# Substitutions in a minibinder against a Solirubrobacterales ACT domain-containing protein

The binder covers a patch of β-strands and adjoining loops on an ACT domain-containing protein from Solirubrobacterales, where nonpolar side chains lie among charged ones. All structures here are models, and the binding outcomes drawn from them are predictions rather than measurements.

Target sequence: MQLAVSAVGRDRPGIVAAVTGVLVAHGADIADAQMGVLSGRFTMMLIVDASDDLDEGVFLGDLLEIGRDLGMDVVSANRIDPLHRVGTPDPTHVVTVSGTDHPGIVHAVAHQLARHGAGITDLQTRRIGDEDEEPLHAMMLEVVLPPDVQPRTLDAALQAIAGERELDIELRPVPED

Starting binder sequence: SYSELRGGLRFVERLLQLSPSEVRNDPEVQALYRRFKSEVENAEDDDDYREAERLHKEVVALIARKWR

A model of the two together, with the target as the first chain:
Amino acid sequence: MQLAVSAVGRDRPGIVAAVTGVLVAHGADIADAQMGVLSGRFTMMLIVDASDDLDEGVFLGDLLEIGRDLGMDVVSANRIDPLHRVGTPDPTHVVTVSGTDHPGIVHAVAHQLARHGAGITDLQTRRIGDEDEEPLHAMMLEVVLPPDVQPRTLDAALQAIAGERELDIELRPVPED
Amino acid sequence: SYSELRGGLRFVERLLQLSPSEVRNDPEVQALYRRFKSEVENAEDDDDYREAERLHKEVVALIARKWR
Repeated sequence: MQLAVSAVGRDRPGIVAAVTGVLVAHGADIADAQMGVLSGRFTMMLIVDASDDLDEGVFLGDLLEIGRDLGMDVVSANRIDPLHRVGTPDPTHVVTVSGTDHPGIVHAVAHQLARHGAGITDLQTRRIGDEDEEPLHAMMLEVVLPPDVQPRTLDAALQAIAGERELDIELRPVPED
Repeated sequence: SYSELRGGLRFVERLLQLSPSEVRNDPEVQALYRRFKSEVENAEDDDDYREAERLHKEVVALIARKWR
């Protein structure tokens, strides 16, 4: 079976060791992993391979126990269906957004990308500058446009959002190599 | 605040990585990027953090202008 294991909490030494210690105790193995720090919080997602006779309740219970010991905000483990695909596709395009902060802009852009069949492979947002001045809100989405999708059609939809909200939005092809 | 500056540096570096070589290798872009990176790496107090944020705005704006 495969399990998705998530952990979020204050960044501190030993979180990876504690989580992987539980995996070892249950004979579970990491198939894929990603971790980082967001706004001072440690974040981790693991895809775990385990025997079909693994006791999911005991496994989650052990993870929750180390989570409590480490003061973590979120700890979860959920059984998932295995996928045979590996690797993240390289982006074909990048969408940049800049301007003043507008509630719902991430949703508006993501909705248009979804309508056009564009996959988002990465999303970053930044609030740049002094709080007492005009901060720049910047967003970058890395996208995969299917070859049968016309970029000009997507761009027109994104420019409509830009005009409505007084933002700068650009859809740019990522150069090959 | 240090993690925020490092996030800003990663944002700029990824943007440059995705940009055309003529933008990424532009001397003005490179000079401003190097100033921004140095300010992030050496920031110690609130004035340093404010300067790094100002340079962050400038480098993002410059890349956008060059990547027309």

The 68-residue binder meets the target mainly through helices 1 and 4. Each variant is built on and compared with the incumbent, the best design so far.

## Helix 1 near target Glu142

R14L makes predicted binding much weaker. In the starting design, binder Arg14 lies against target Met140 and forms a salt bridge with Glu142. Leucine offers a nonpolar surface but no charge, and the model finds no reliable placement for the variant, suggesting that the ion pair matters.

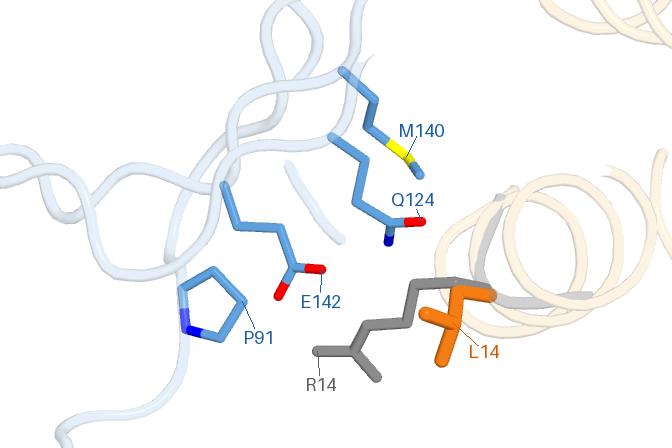
R14L laid onto the incumbent's pose near target Gln124, Met140 and Glu142, with the old side chain gray, the new one orange and target residues blue. The close-ups each come from a single predicted structure, whose polar contacts are dashed; the text goes by what most predictions agree on, which may be fewer bonds.

R14E/L18R is predicted to impair binding. Binder Glu14 hydrogen-bonds to target Gln124 in place of the former contacts with Met140 and Glu142. Binder Arg18 bridges to target Asp122 and Glu142 and touches Met140, keeping the leucine's contact with Val94 but losing Val174. The relocated positive charge may compensate only in part.

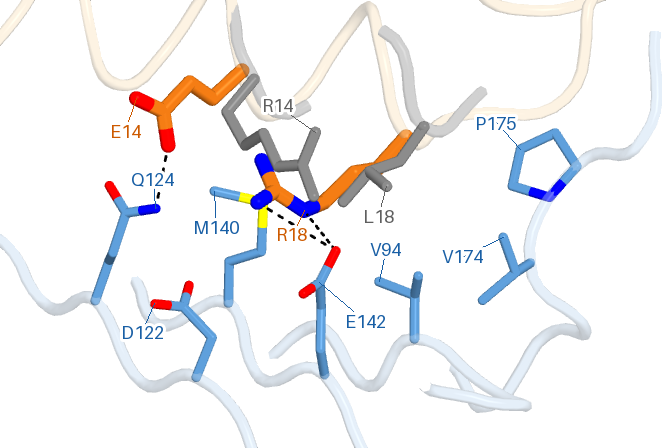
R14E/L18R with target Val94, Asp122, Gln124, Met140 and Glu142.

## The strand surface and the target Asp130 loop

With E53R/A64M, the modelled interface improves. Binder Glu53 hydrogen-bonded to the backbone of target Gly129; arginine stays against that glycine and pairs with Asp130. Binder Met64 reaches target Thr96, whereas alanine only grazed Arg172, and binder Arg68 gains a salt bridge with target Asp168. Either charge matching or fuller packing could be responsible. This variant becomes the incumbent.

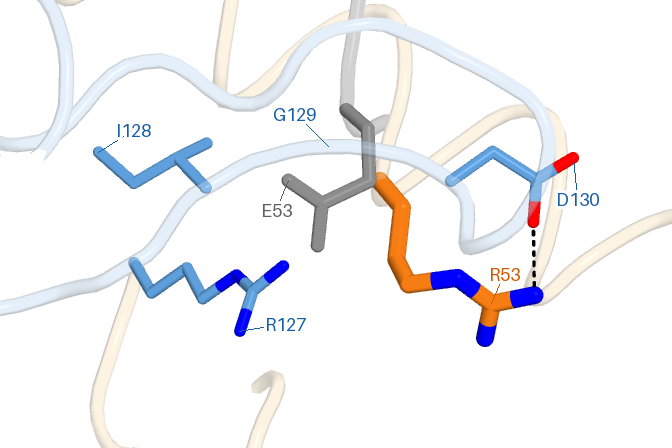
E53R beside target Ile128, Gly129 and Asp130.

F11W makes predicted binding stronger and is carried forward. Binder Phe11 rests on target Gln124, Arg126, Ala138 and Met140. The larger indole keeps these contacts and extends to Thr125 and Met139, probably covering the strands more fully. Binder His56 also regains contact with target Arg126.

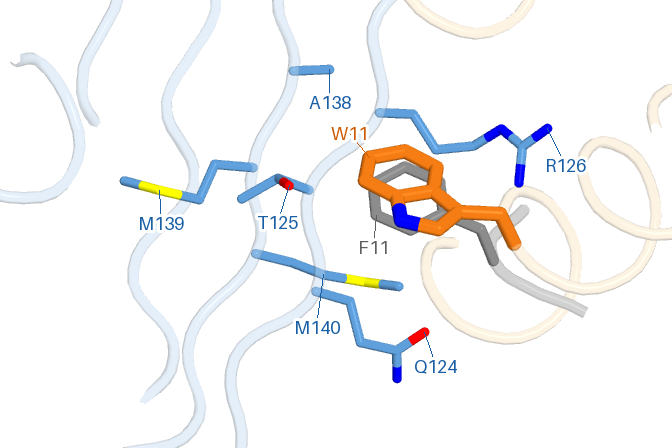
F11W against target Gln124, Thr125, Arg126, Ala138, Met139 and Met140.

H56E is far less likely to bind, by the model. Binder His56 packs against target Arg126 and Ile128; glutamate retains Ile128 and forms a salt bridge with Arg126. However, binder Arg53 loses its pairing with target Asp130 and sits near the like-charged Arg126, while packing by binder Val60 and Met64 thins. The new ion pair apparently cannot offset these changes.

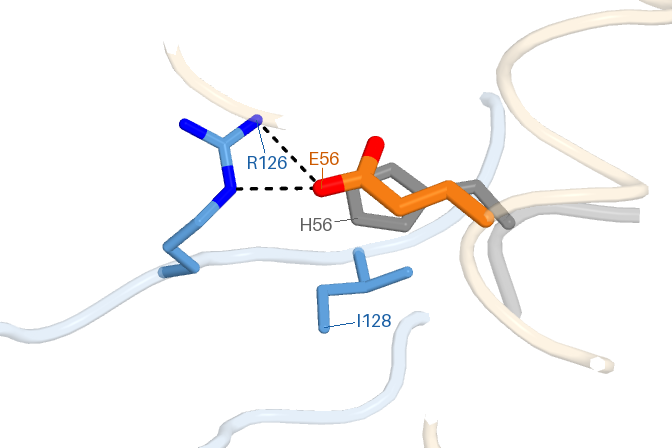
H56E beside target Arg126 and Ile128.

Predicted binding is greatly reduced by R50A/A61M/M64K. Binder position 50 loses a marginal contact with target Asp130, and position 61 still only brushes Leu136. Binder Lys64 trades methionine's packing on target Thr96 and Ser98 for a hydrogen bond to Ser98 and a salt bridge with Asp168. Polar bonds may be a poor exchange for that packing, though the substitution is not isolated.

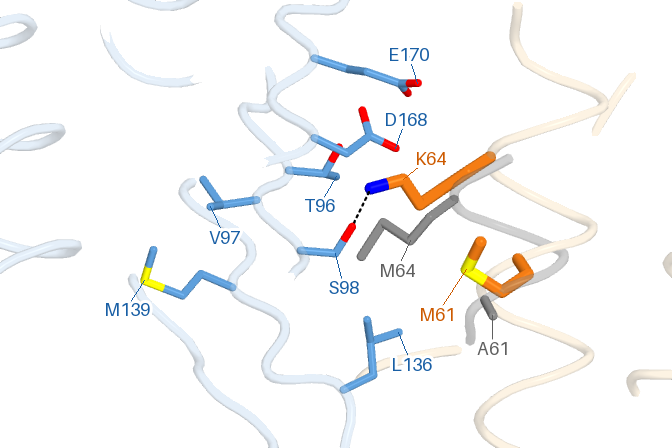
M64K and A61M near target Thr96, Ser98, Leu136 and Asp168.

The modelled interface deteriorates sharply with K57M/V60W/W67S. Binder Met57 loses lysine's contact with target Leu136 and its hydrogen bond to the Glu134 backbone. Binder Trp60 spreads beyond valine's partners, target Ile128 and Leu136, onto Thr96, Ser98 and Ala138. Binder Ser67 keeps target Arg172 but gives up Val94, Thr96 and Glu170. The added bulk at position 60 may crowd the helix or simply fail to cover the other losses.

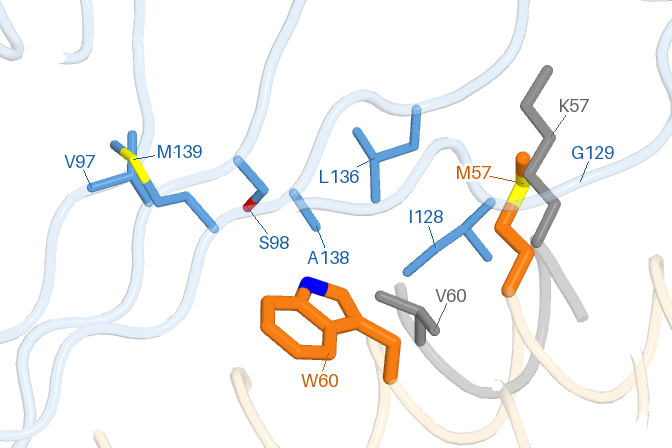
V60W and K57M near target Ser98, Ile128, Gly129, Leu136 and Ala138.

## Along helix 4 and across to helix 1

D47A leaves predicted binding essentially unchanged and is not kept. Neither side chain at binder position 47 makes steady contact with the target. The backbone hydrogen bond between binder Arg68 and target Arg172 disappears, so it seems dispensable.

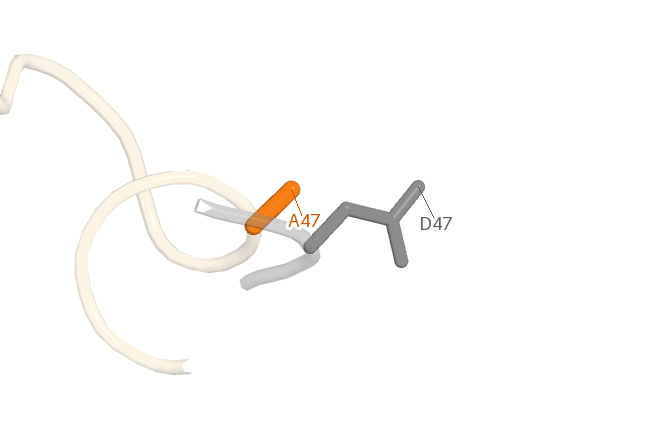
D47A, with no target residue near enough to be drawn.

H56I is predicted to impair binding severely. Isoleucine keeps the contact with target Ile128 but loses the one with Arg126. Since glutamate also fares poorly, histidine's flat, polar ring may fit here better than an acidic or branched side chain. The lost contact is an incomplete explanation, because the improved E53R/A64M variant lacks it too.

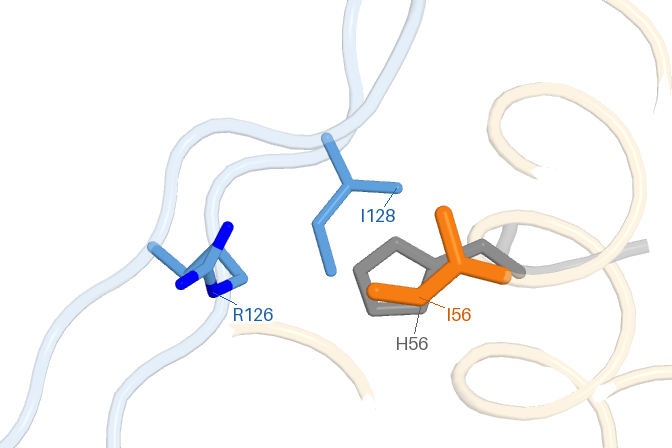
H56I beside target Arg126 and Ile128.

For W11E/K57F/R68H, predicted binding is much weaker. No dependable complex emerges, so new contacts cannot be assigned. The substitutions remove binder Trp11's broad strand coverage, Lys57's hydrogen bond to the target Glu134 backbone and Arg68's salt bridge with target Asp168. Placing a carboxylate against target Ala138 and Met140 is plausibly costly, but the effects cannot be separated.

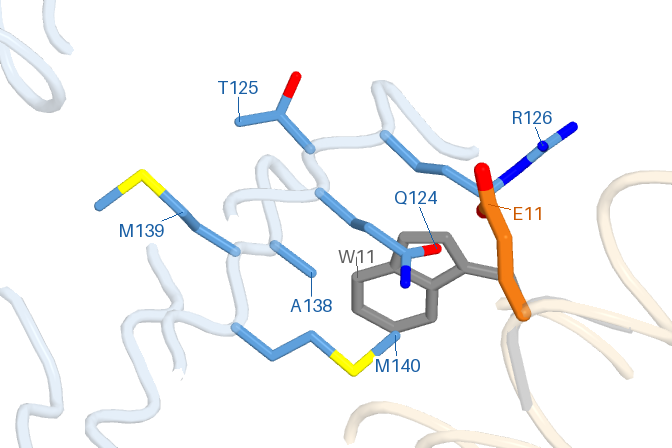
W11E laid onto the incumbent's pose near target Gln124, Arg126, Ala138 and Met140.

A61F/W67R is less likely to bind, by the model. Binder Phe61 makes fuller contact with target Leu136 than alanine does. Binder Arg67 pairs with target Glu170, but abandons tryptophan's packing on Val94 and Thr96 and brings positive charge close to Arg172. Repulsion and lost packing may outweigh the gains.

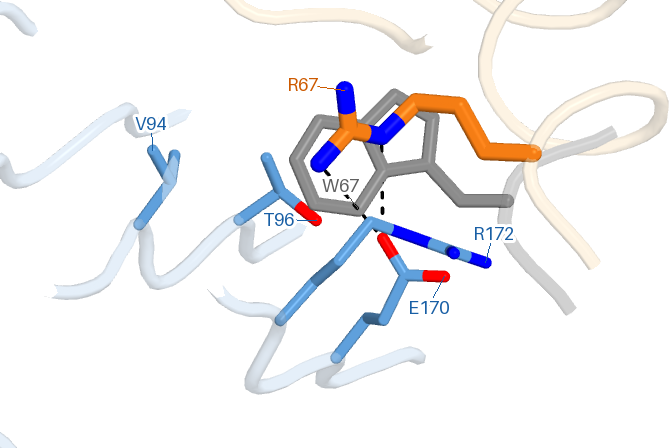
W67R among target Val94, Thr96, Glu170 and Arg172.

## Helix 1 and the interface margins

L15Y/Q17W greatly reduces predicted binding, and the model cannot place the binder with confidence. In the incumbent, binder Leu15 sits against target Met140, while Gln17 only skims target Pro175. Tyrosine may be too large or polar for the Met140 site, although the tryptophan could also contribute.

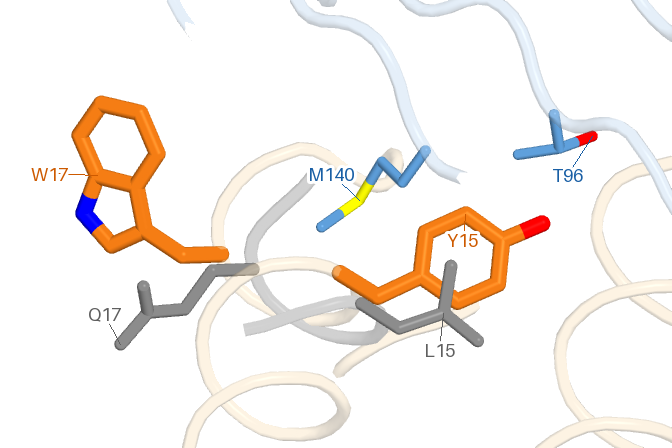
L15Y/Q17W, with target Thr96 and Met140 drawn.

With W11V/P20W/H56F, the modelled interface deteriorates markedly. Binder Val11 retains only target Gln124 and Met140 from tryptophan's footprint. Binder Trp20 rests on target Pro175, which proline merely grazed, and Phe56 keeps target Ile128 while exchanging Arg126 for Ala138. The binder shifts, breaking the salt bridge from its Arg53 to target Asp130. Valine may be too small, but the accompanying substitutions leave the cause open.

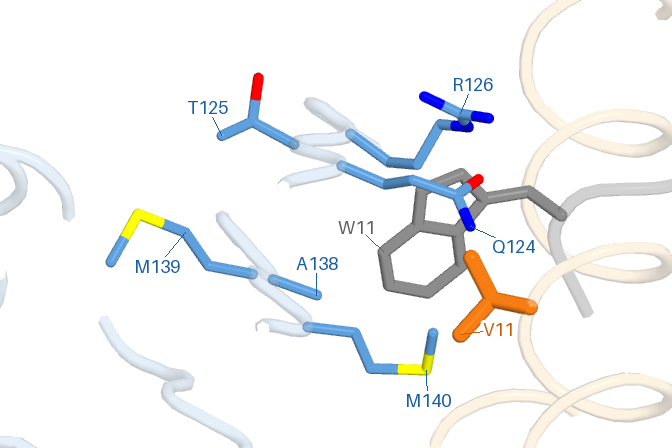
W11V against target Gln124, Arg126, Ala138 and Met140.

Predicted binding is far weaker with E22D/R65Y/R68Y. Binder position 22 loses a faint contact with target Arg172, and position 65 has no steady partner before or after. Binder Tyr68 cannot reproduce arginine's salt bridge with target Asp168 and scarcely reaches Arg172. The binder moves, and its Arg53 and Lys57 lose their bonds to the target loop. The terminal charge may help hold helix 4 in register.

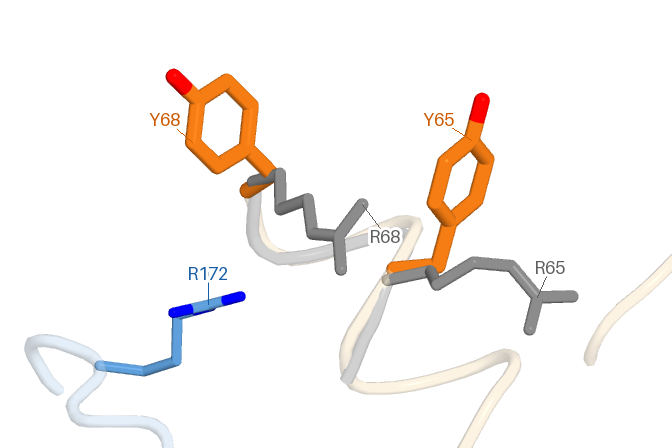
R68Y and R65Y near target Arg172, with the old binder laid onto the new pose.

## Both helices and the flanking loops

W11F/E58R/W67L is predicted to improve binding and becomes the incumbent. Binder Phe11 gives up target Thr125 and Met139 but keeps the other strand contacts, and position 58 remains clear of the target. Binder Leu67 retains target Thr96 and the backbone hydrogen bond to Arg172 while shedding tryptophan's other packing; binder Leu18 gains target Met140. The contacts do not readily explain the gain. Because tryptophan outperforms phenylalanine when position 11 changes alone, the benefit may come from position 58 or 67, or from the combination.

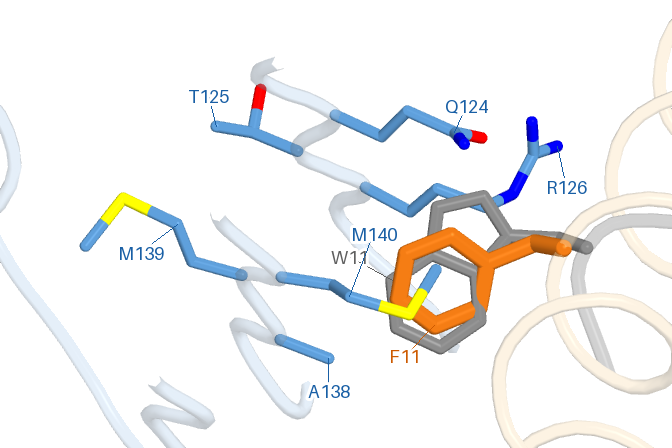
W11F against target Gln124, Thr125, Arg126, Ala138, Met139 and Met140.

R14Y/M64A is much less likely to bind, by the model, which yields no trustworthy pose. Tyrosine cannot supply binder Arg14's salt bridge with target Glu142, and alanine lacks Met64's reach to target Thr96 and Ser98. The starting design docks with Ala64 whereas R14L alone does not, making the lost arginine the likelier cause.

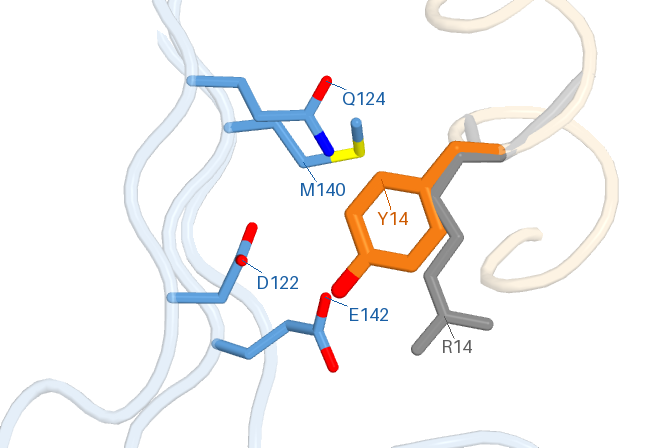
R14Y laid onto the incumbent's pose near target Asp122, Gln124, Met140 and Glu142.

S3T/L15V/R24E weakens predicted binding. Binder Thr3 only brushes target Val37 and Gly40, little more than serine does, and the shorter Val15 still touches target Met140. The charge reversal on helix 2 removes binder Arg24's salt bridge with target Asp177. This is the clearest loss, though looser packing by valine may contribute.

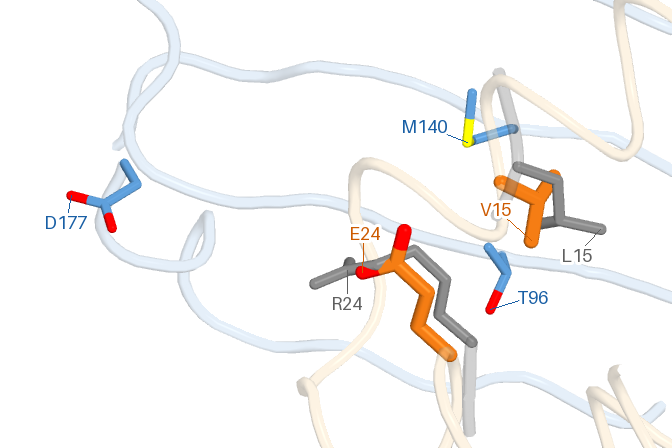
L15V and R24E, with target Thr96, Met140 and Asp177.

With Y2N/R53Q, predicted binding stays about the same, and the incumbent is retained. Binder position 2 has no steady target contact in either form. Binder Gln53 remains against target Gly129 but loses the salt bridge with Asp130, which therefore appears optional in this background.

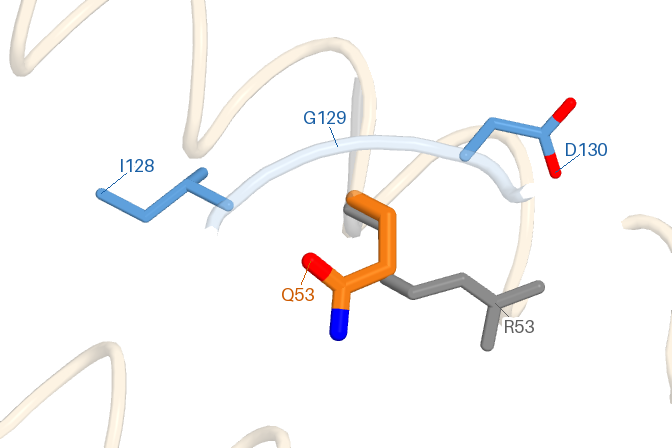
R53Q beside target Ile128, Gly129 and Asp130.

## What the predictions favor

The best design carries E53R/E58R/A64M/W67L, with position 11 returned to phenylalanine. Its interface is modelled with confidence, and its predicted binding is far stronger than that of the starting design.

Best binder sequence: SYSELRGGLRFVERLLQLSPSEVRNDPEVQALYRRFKSEVENAEDDDDYREARRLHKRVVALIMRKLR

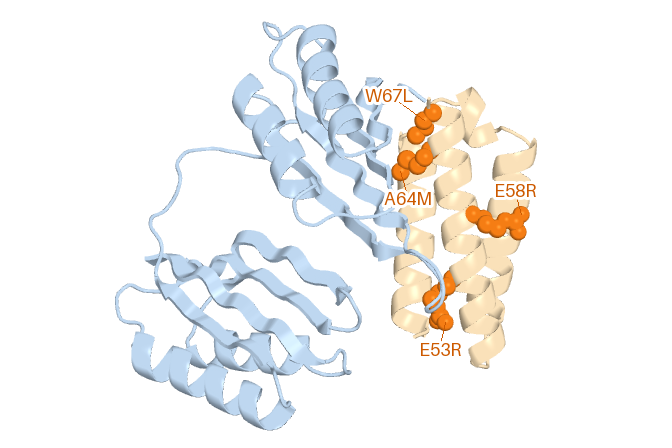
The whole final complex, with the target pale blue, the binder pale orange and side chains that differ from the start as orange spheres.

On binder helix 1, the predictions favor an aromatic residue at position 11 over target Gln124, Arg126, Ala138 and Met140, arginine at 14 facing target Glu142, and leucines at 15 and 18 around target Met140. On helix 4, they favor histidine at 56 against target Arg126 and Ile128. Single substitutions support the choices at positions 11, 14 and 56.

Less directly, they favor binder Lys57 beside target Glu133 and Glu134, a compact Val60 on target Ile128 and Leu136, and nonpolar Met64 and Leu67 over target Thr96. Binder Arg24 and Arg68 complement target Asp177 and Asp168 at the edges, while position 53 accepts arginine or glutamine and position 47 tolerates alanine.

The changes to avoid, by the model, are removing the charge at binder position 14, making position 56 acidic or branched and, more tentatively, putting a small or acidic residue at 11 or a positive charge beside target Arg172. Variants that gain a salt bridge at the expense of strand packing are repeatedly predicted to bind more weakly.